Minibinder variants against a Micromonosporaceae putative restriction endonuclease domain-containing protein

Target sequence: MTAALCHLDVTDDVLPHRDIYREALFGKQDWTVDDLARLPEDLNYELIDGRLILPSPTGIHQDIGVRILLALEAGCPPAYLVFTDLSLEIDARNEPRPDVVVVNRSCANKTPVPVTGVLLAVEVISPSNRIGDLHAKAESYAAAGIEHYWLVDPLFPEGITLTQHLRRPDGRYKDVGSTRGVFETEVPFPVRIDLPALTARRRAMLEGAGEIG

Starting binder sequence: MDISKMSHEEILDFLDREFGFFSLLFSSKLEEMSDEQLRELAELMAENRDILGNDSEEGDEDFLEVLHEMFEARSPGEVLRRVRRVLRRKRRRR

This is the structural model for those sequences.
């Protein structure tokens, strides 16, 4: 017993990928960041309100994030950097992975990124998203003090839409505008995103993949 | 609590708690609604919690269609008309 447990304890710090899917689907329902230490480092997970999420985004979904990153970089001040898919350190039950983030340069080599270093989080809606998880993410971002939050909906039939949110003093977001046209803003810094061009680009990729006709 | 007895602020809190993703996307439009419009919308959404609720498992196409109709609305009254029209159509298909 004791010797076997000691040997297992030394070698049993990281769960195999198969066991992680088992835990997410059939087992543990209330995860904390302490539980994450046993996950493989190469596993892209999110922890949202105690739920462990193992996302499987398509390349076409990820492309939207890349195009938004490029648009943000064009106007991004020297104090900040733009990344995709970084884990954010929010609290014991929340370590999300927004599609795009703008972070203070001092955080460039940290994982997860301290939430205090985050200026803007961007989420791109996927058909696989649970509505409750999207809401929980936004609540956690606002409660953590992330001042700017953009929600991008590529599933809108007429084209990709962007809704811009600002954090209120009461710790909740309020939308300040939505558009399917060219998005322009001066906050948190000057940004221009040609959403019609992204719409056309996404449609061409989906048509080439046989997803739409 | 009965929605018909809620104040304007209580209805906004109810929508944020029960239909938080819609509140997130349309907070400014919801805040501009009259008491009567907001109450009517809240009652309509509560009647369709299986499609619109935060814990809905059916929200893919039906939820997105309602969401997109709310985005297209230019006034509080248009929000109600568009959402009611879509939900009536979905009930007929059932």
């Amino acid at each position: 017993m004791t010797a076997a447990l000691c040997h297992l304890d030394v070698t049993d710090d990281v769960l195999p990928h198969r066991d992680i899917y088992r835990e997410a689907l059939f087992g543990k329902q209330d995860w904390t960041v302490d539980d994450l230490a046993r996950l493989p480092e190469d596993l892209n997970y999110e922890l949202i309100d105690g739920r462990l999420i193992l996302p499987s985004p398509t390349g076409i979904h990820q492309d939207i994030g890349v195009r938004i990153l490029l648009a943000l970089e064009a106007g991004c001040p020297p104090a900040y950097l733009v990344f995709t898919d970084l884990s954010l350190e929010i609290d014991a039950r929340n370590e999300p992975r927004p599609d795009v983030v703008v972070v203070n340069r001092s955080c460039a080599n940290k994982t997860p990124v301290p939430v205090t270093g985050v200026l803007l989080a961007v989420e791109v809606i996927s058909p696989s998203n649970r509505i409750g998880d999207l809401h929980a993410k936004a609540e956690s971002y606002a409660a953590a003090g992330i001042e700017h939050y953009w929600l991008v909906d590529p599933l809108f039939p007429e084209g990709i839409t962007l809704t811009q949110h600002l954090r209120r003093p009461d710790g909740r977001y309020k939308d300040v505008g939505s558009t399917r046209g060219v998005f322009e803003t001066e906050v948190p810094f000057p940004v221009r995103i040609d959403l019609p061009a992204l719409t056309a680009r996404r449609r061409a990729m989906l048509e080439g993949a046989g997803e739409i006709g | 609590m009965d929605i018909s007895k809620m104040s304007h602020e209580e209805i906004l809190d109810f929508l944020d708690r029960e239909f938080g993703f819609f509140s997130l996307l349309f907070s400014s439009k919801l805040e501009e609604m009259s008491d009567e419009q907001l109450r009517e919308l809240a009652e309509l959404m509560a009647e369709n919690r299986d499609i619109l609720g935060n814990d809905s498992e059916e929200g893919d196409e039906d939820f997105l269609e309602v969401l997109h109709e709310m985005f297209e609305a230019r006034s509080p009254g248009e929000v109600l008309r568009r959402v009611r029209r879509v939900l009536r159509r979905k009930r007929r298909r059932r």

All structures and binding outcomes here are computed predictions, not measurements.

Step 1. Here is the call for F21→H + L24→H: predicted binding is far down. In the starting binder, these helix 2 residues lie against a largely hydrophobic target surface, F21 on I131, L134 and L151, and L24 on A138, Y149, H165 and Y173. The variant cannot be placed reliably, probably because histidine is too polar for one or both sites.

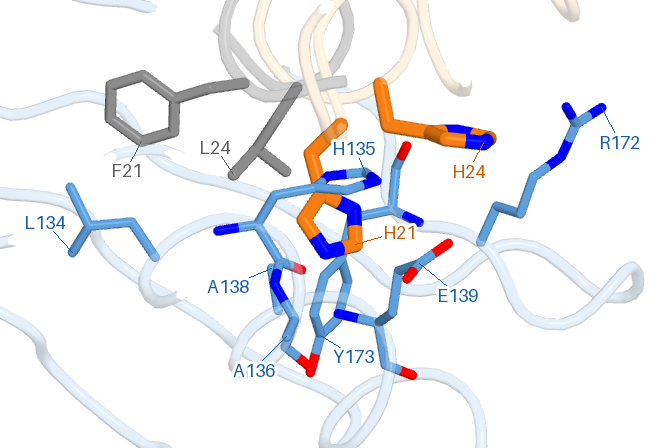
F21→H + L24→H laid onto the earlier pose near target L134, A138 and Y173, with old side chains gray, new ones orange and target residues blue. Dashes in these pictures mark polar contacts in a single prediction; a bond that most other predictions lack is treated as absent in the text.

Step 2. S27→Q + H68→L renders the modelled binder far less sticky toward the target. Binder S27 hydrogen-bonds with target D175, while binder H68 hydrogen-bonds to target D153 and rests on L155 and F156. No dependable binding mode remains. Glutamine may be too long and leucine lacks a polar side chain, but their effects cannot be separated.

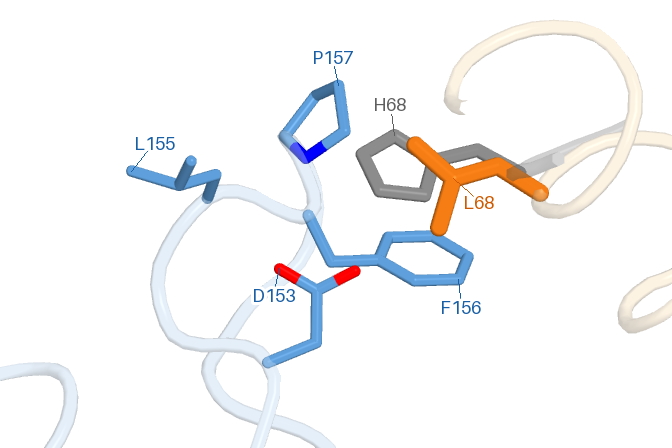
H68→L laid onto the earlier pose, beside target D153, L155 and F156.

Step 3. Against the running best, the E72→W variant loses on predicted affinity. E72, in binder helix 4, forms a salt bridge with target R180 despite the like charge of target E158 nearby. Tryptophan lies against both, and the bridge from binder E57 to target R130 also disappears. The charge pair seems worth more than the added packing.

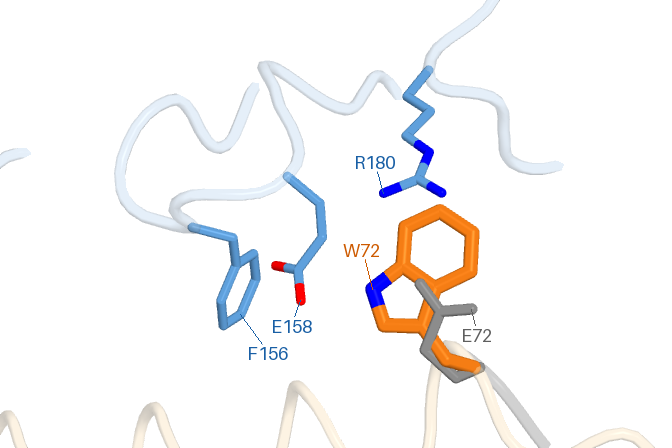
E72→W with target F156, E158 and R180.

Step 4. Consider L24→Q. Relative to the running best, predicted affinity is greatly lowered. Leucine nestles among target A138, Y149, H165 and Y173, with a backbone hydrogen bond to H165, whereas the glutamine variant has no convincing placement. The side chains are similar in size, which suggests that this pocket needs a nonpolar occupant.

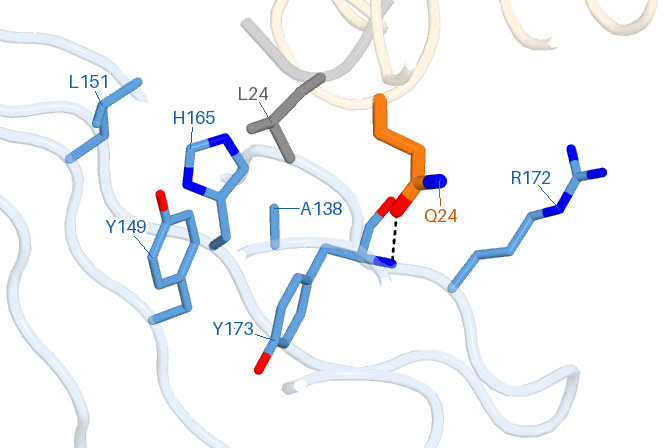
L24→Q among target A138, Y149, H165 and Y173.

Step 5. The call for H68→E is that computed binding is sharply down. An acid replaces the histidine beside target D153, L155 and F156, and the binder's position becomes uncertain. Repulsion from target D153 and E158 may contribute, as may the loss of the ring, which the leucine variant in step 2 also lacks.

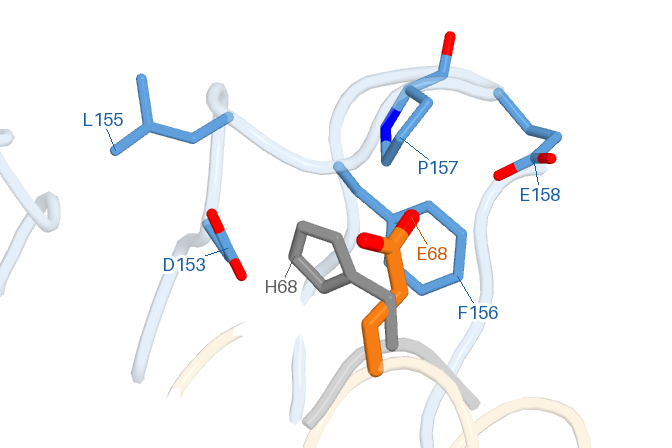
H68→E laid onto the earlier pose, near target D153, F156 and E158.

Step 6. N54→D + F71→V makes the binder less sticky in the prediction. Binder loop residue N54 has a backbone hydrogen bond with target G132 and touches H135, but aspartate holds no lasting contact. Binder F71 reaches target F156, T161 and S178, while valine keeps only F156. Target R130 exchanges binder E57 for D55 and D60. Either mutation could account for the decline.

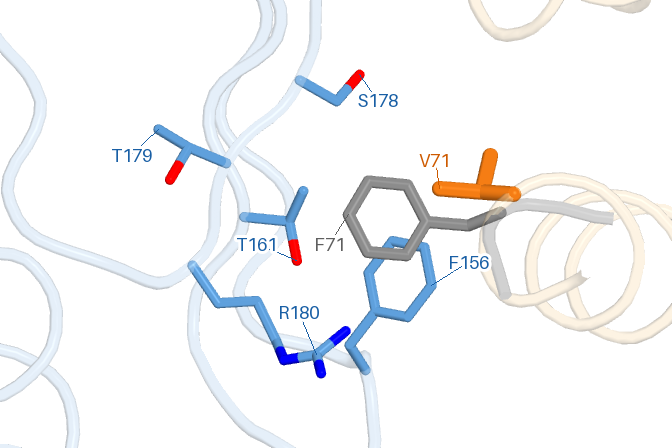
F71→V with target F156, T161 and S178.

Step 7. Against the running best, F21→W + E72→L loses on expected affinity. Tryptophan retains target I131 but not L134 or L151, suggesting that the larger ring fits poorly. Leucine touches target F156 and gives up the salt bridge to R180. Both losses are plausible causes, and a new contact between binder S27 and target K174 does not make up the difference.

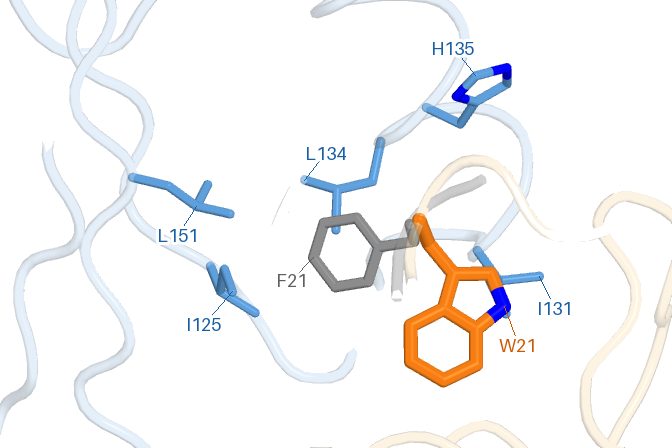
F21→W with target I131, L134 and L151.

Step 8. Consider F63→R + F71→Y, for which modelled affinity is lowered. Binder F63 rests on target I131, which arginine only grazes. Tyrosine keeps target F156 and T161 and trades S178 for R180. Binder D60 gains a salt bridge to target R130, but helix 2 loses contacts with target Y173, D175 and R168, so the cost may be spread across the interface.

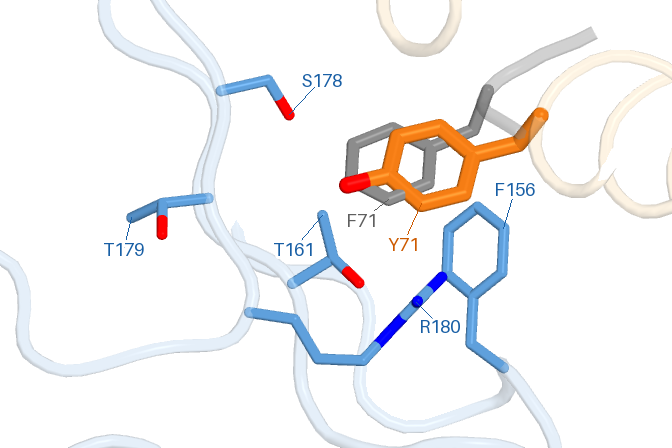
F71→Y with target F156, T161 and R180.

Step 9. Here is the call for H68→S + F71→L: predicted binding is far down. Both original rings lie against target F156, and with smaller side chains in their place no trustworthy complex emerges. The earlier substitutions of binder H68 cast suspicion on the serine, although this pair alone cannot settle the matter.

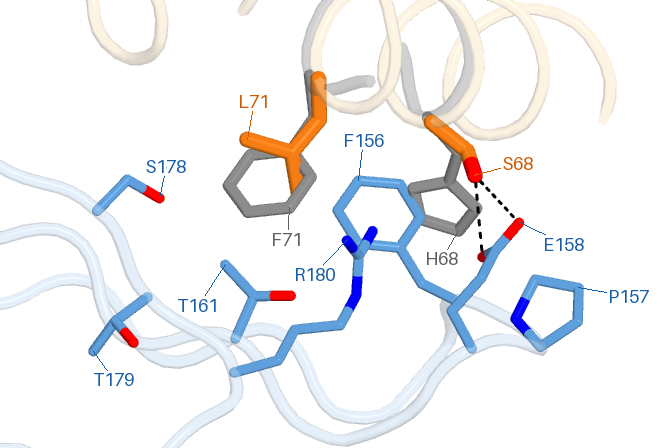
H68→S + F71→L with target F156, E158, T161 and S178.

Step 10. F26→K leaves the modelled binder much less sticky. Binder F26 only brushes target D175, while lysine settles against it. The binder shifts, gaining contacts with target H135 and R130 but pulling its own F21 off target I131, L134 and L151. F26 may therefore help hold helix 2 in position despite having little direct contact.

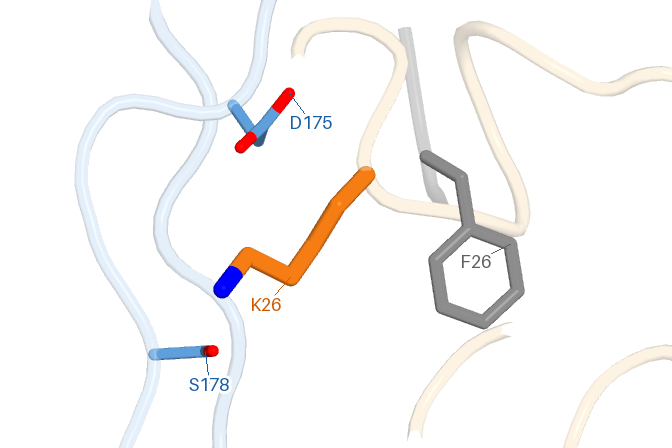
F26→K with target D175 and S178.

Step 11. Against the running best, still the starting design, F71→L wins on predicted affinity and is carried forward. Leucine keeps target F156 while releasing T161 and S178, and binder L67 joins it on F156, perhaps letting helix 4 sit more snugly. The binder's E57 salt bridge to target R130 and its H68 hydrogen bond to target D153 vanish, so neither appears essential. This also implicates H68→S, alone or in combination, in step 9.

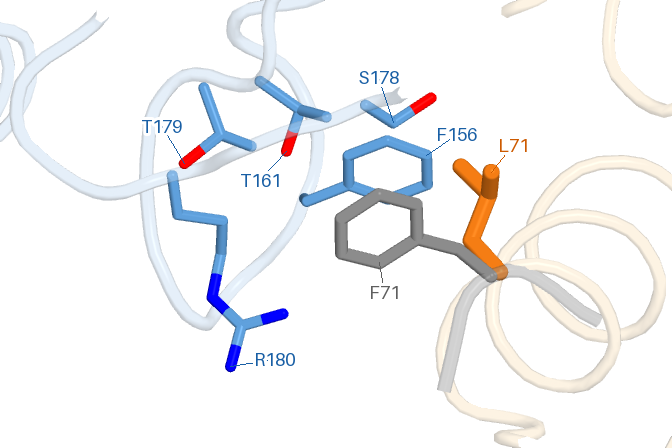
F71→L with target F156, T161 and S178.

Step 12. Consider S56→A + E58→A. Computed affinity is raised, and both mutations join the running best. These loop positions keep their backbone hydrogen bonds, to target I131 and N129 respectively, and A56 adds packing against I131. A58 gives up glutamate's contacts with target I125, I131 and L155, but removes a negative charge near D153. Elsewhere, binder D16 gains a hydrogen bond to target H135, and binder L64 reaches target F156. Reduced repulsion, new packing or both could explain the gain.

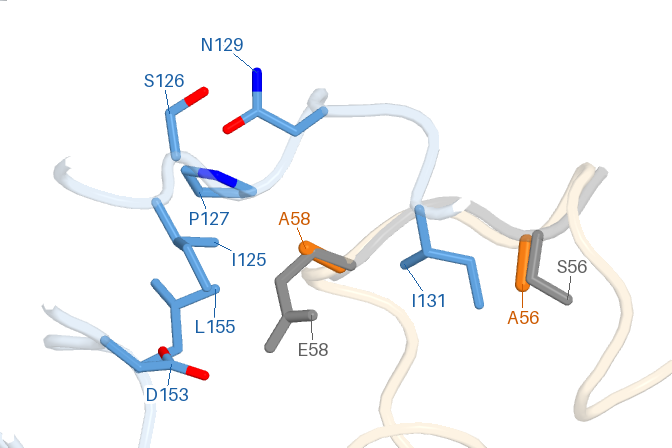
S56→A + E58→A with target N129, I131 and D153.

Step 13. The call for D16→E is that predicted binding is flat, so the running best keeps D16. The longer acid in helix 1 preserves the salt bridge to target R172 and stays near the like charge of E139. It loses the hydrogen bond to target H135, which apparently matters little.

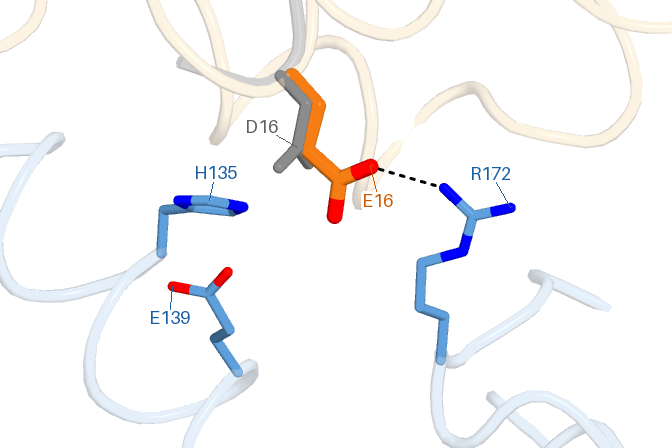
D16→E with target H135, E139 and R172.

Step 14. F21→N + H68→Y is predicted to render the binder far less sticky. In the running best, F21 covers target I125, I131, L134 and L151, while binder H68 touches target F156 and hydrogen-bonds to E158. The variant finds no reliable seat. A small polar residue on the hydrophobic patch and a bulkier ring at position 68 could each be responsible.

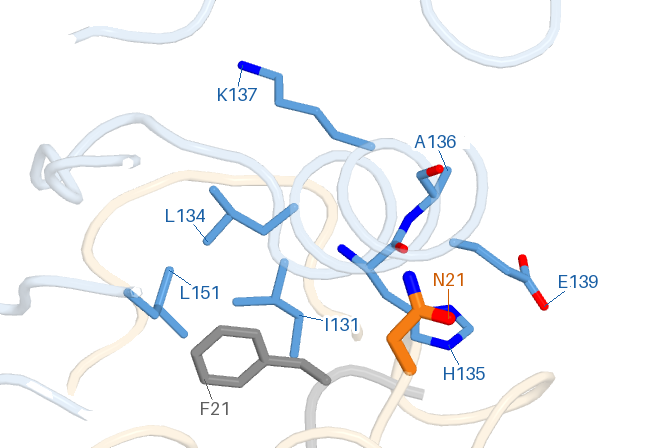
F21→N laid onto the earlier pose, near target I131, L134 and L151.

Step 15. Against the running best, E31→Q loses heavily on modelled affinity. Binder E31 forms salt bridges with target R168 and K174. Glutamine has nearly the same shape but no charge, and the bound arrangement becomes doubtful, which points to charge pairing as an anchor for this part of helix 2.

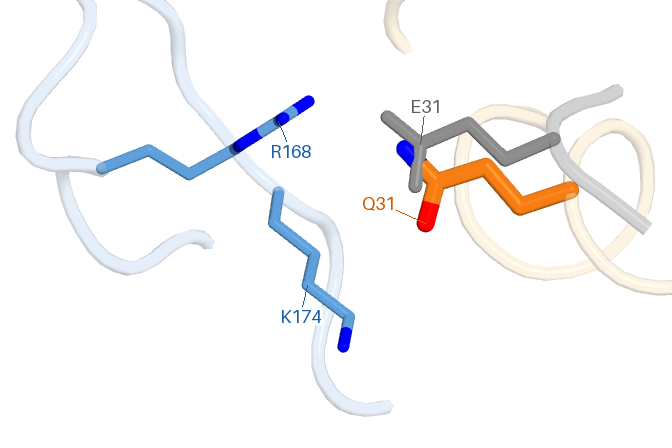
E31→Q with target R168 and K174.

Step 16. Consider E57→D + L71→F. Expected affinity is neither clearly raised nor lowered, and the running best stands. Either acid at position 57 only skims the target loop around P127 to N129. Phenylalanine regains target T161 and S178 but leaves F156. The contacts do not explain why reversing step 11 costs so little here; E57→D or the loop alanines may compensate.

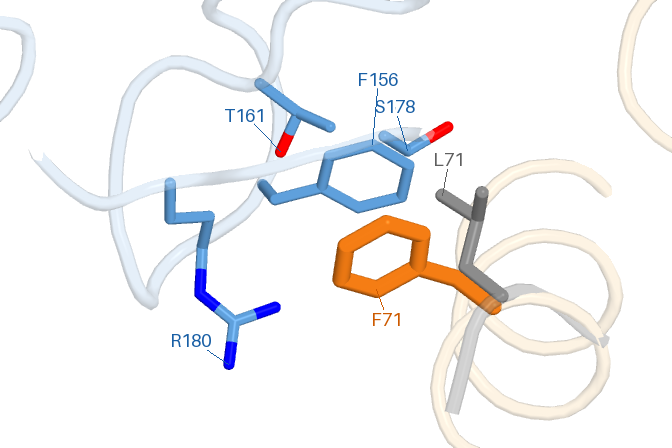
L71→F with target F156, T161 and S178.

The best design overall carries S56→A + E58→A + F71→L. It has a confidently modelled interface and is predicted to bind far better than the start.

Final binder sequence: MDISKMSHEEILDFLDREFGFFSLLFSSKLEEMSDEQLRELAELMAENRDILGNDAEAGDEDFLEVLHEMLEARSPGEVLRRVRRVLRRKRRRR

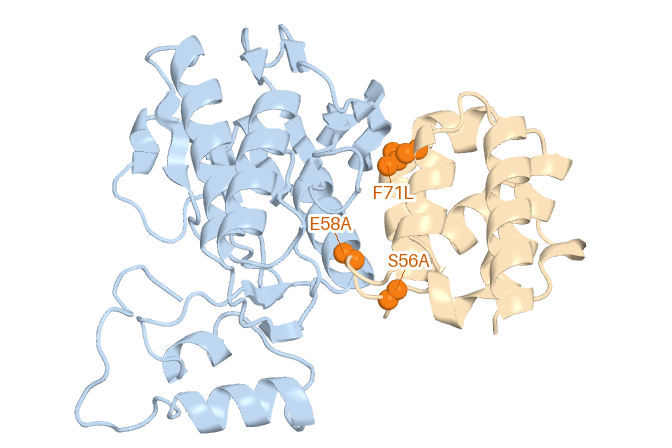
The final complex, with the target pale blue, the binder pale orange and the side chains from S56→A + E58→A + F71→L as orange spheres.

The predictions favor a binder whose helix 2 combines hydrophobic packing with charge pairing. That means phenylalanine at 21 for target I131, L134 and L151, leucine at 24 for the pocket around target Y149 and Y173, and glutamate at 31 for target R168 and K174. Binder S27 and S28 supply hydrogen bonds to target D175, though neither is tested alone, and binder F26 seems to support the arrangement.

On helix 4, the predictions favor histidine at 68, leucines at 64, 67 and 71 around target F156, and glutamate at 72 facing target R180. The advantage of leucine over phenylalanine at 71 may depend on the rest of the sequence. The binder loop pairs with the target mainly through its backbone and does best with alanines at 56 and 58 together, while positions 16 and 57 appear to accept either acid.

The changes to avoid, on these predictions, are a polar residue at 24, lysine at 26, loss of the negative charge at 31 or 72, and replacement of H68. Polar or larger residues at 21 and arginine at 63 also look unfavorable, although that evidence comes only from paired mutations.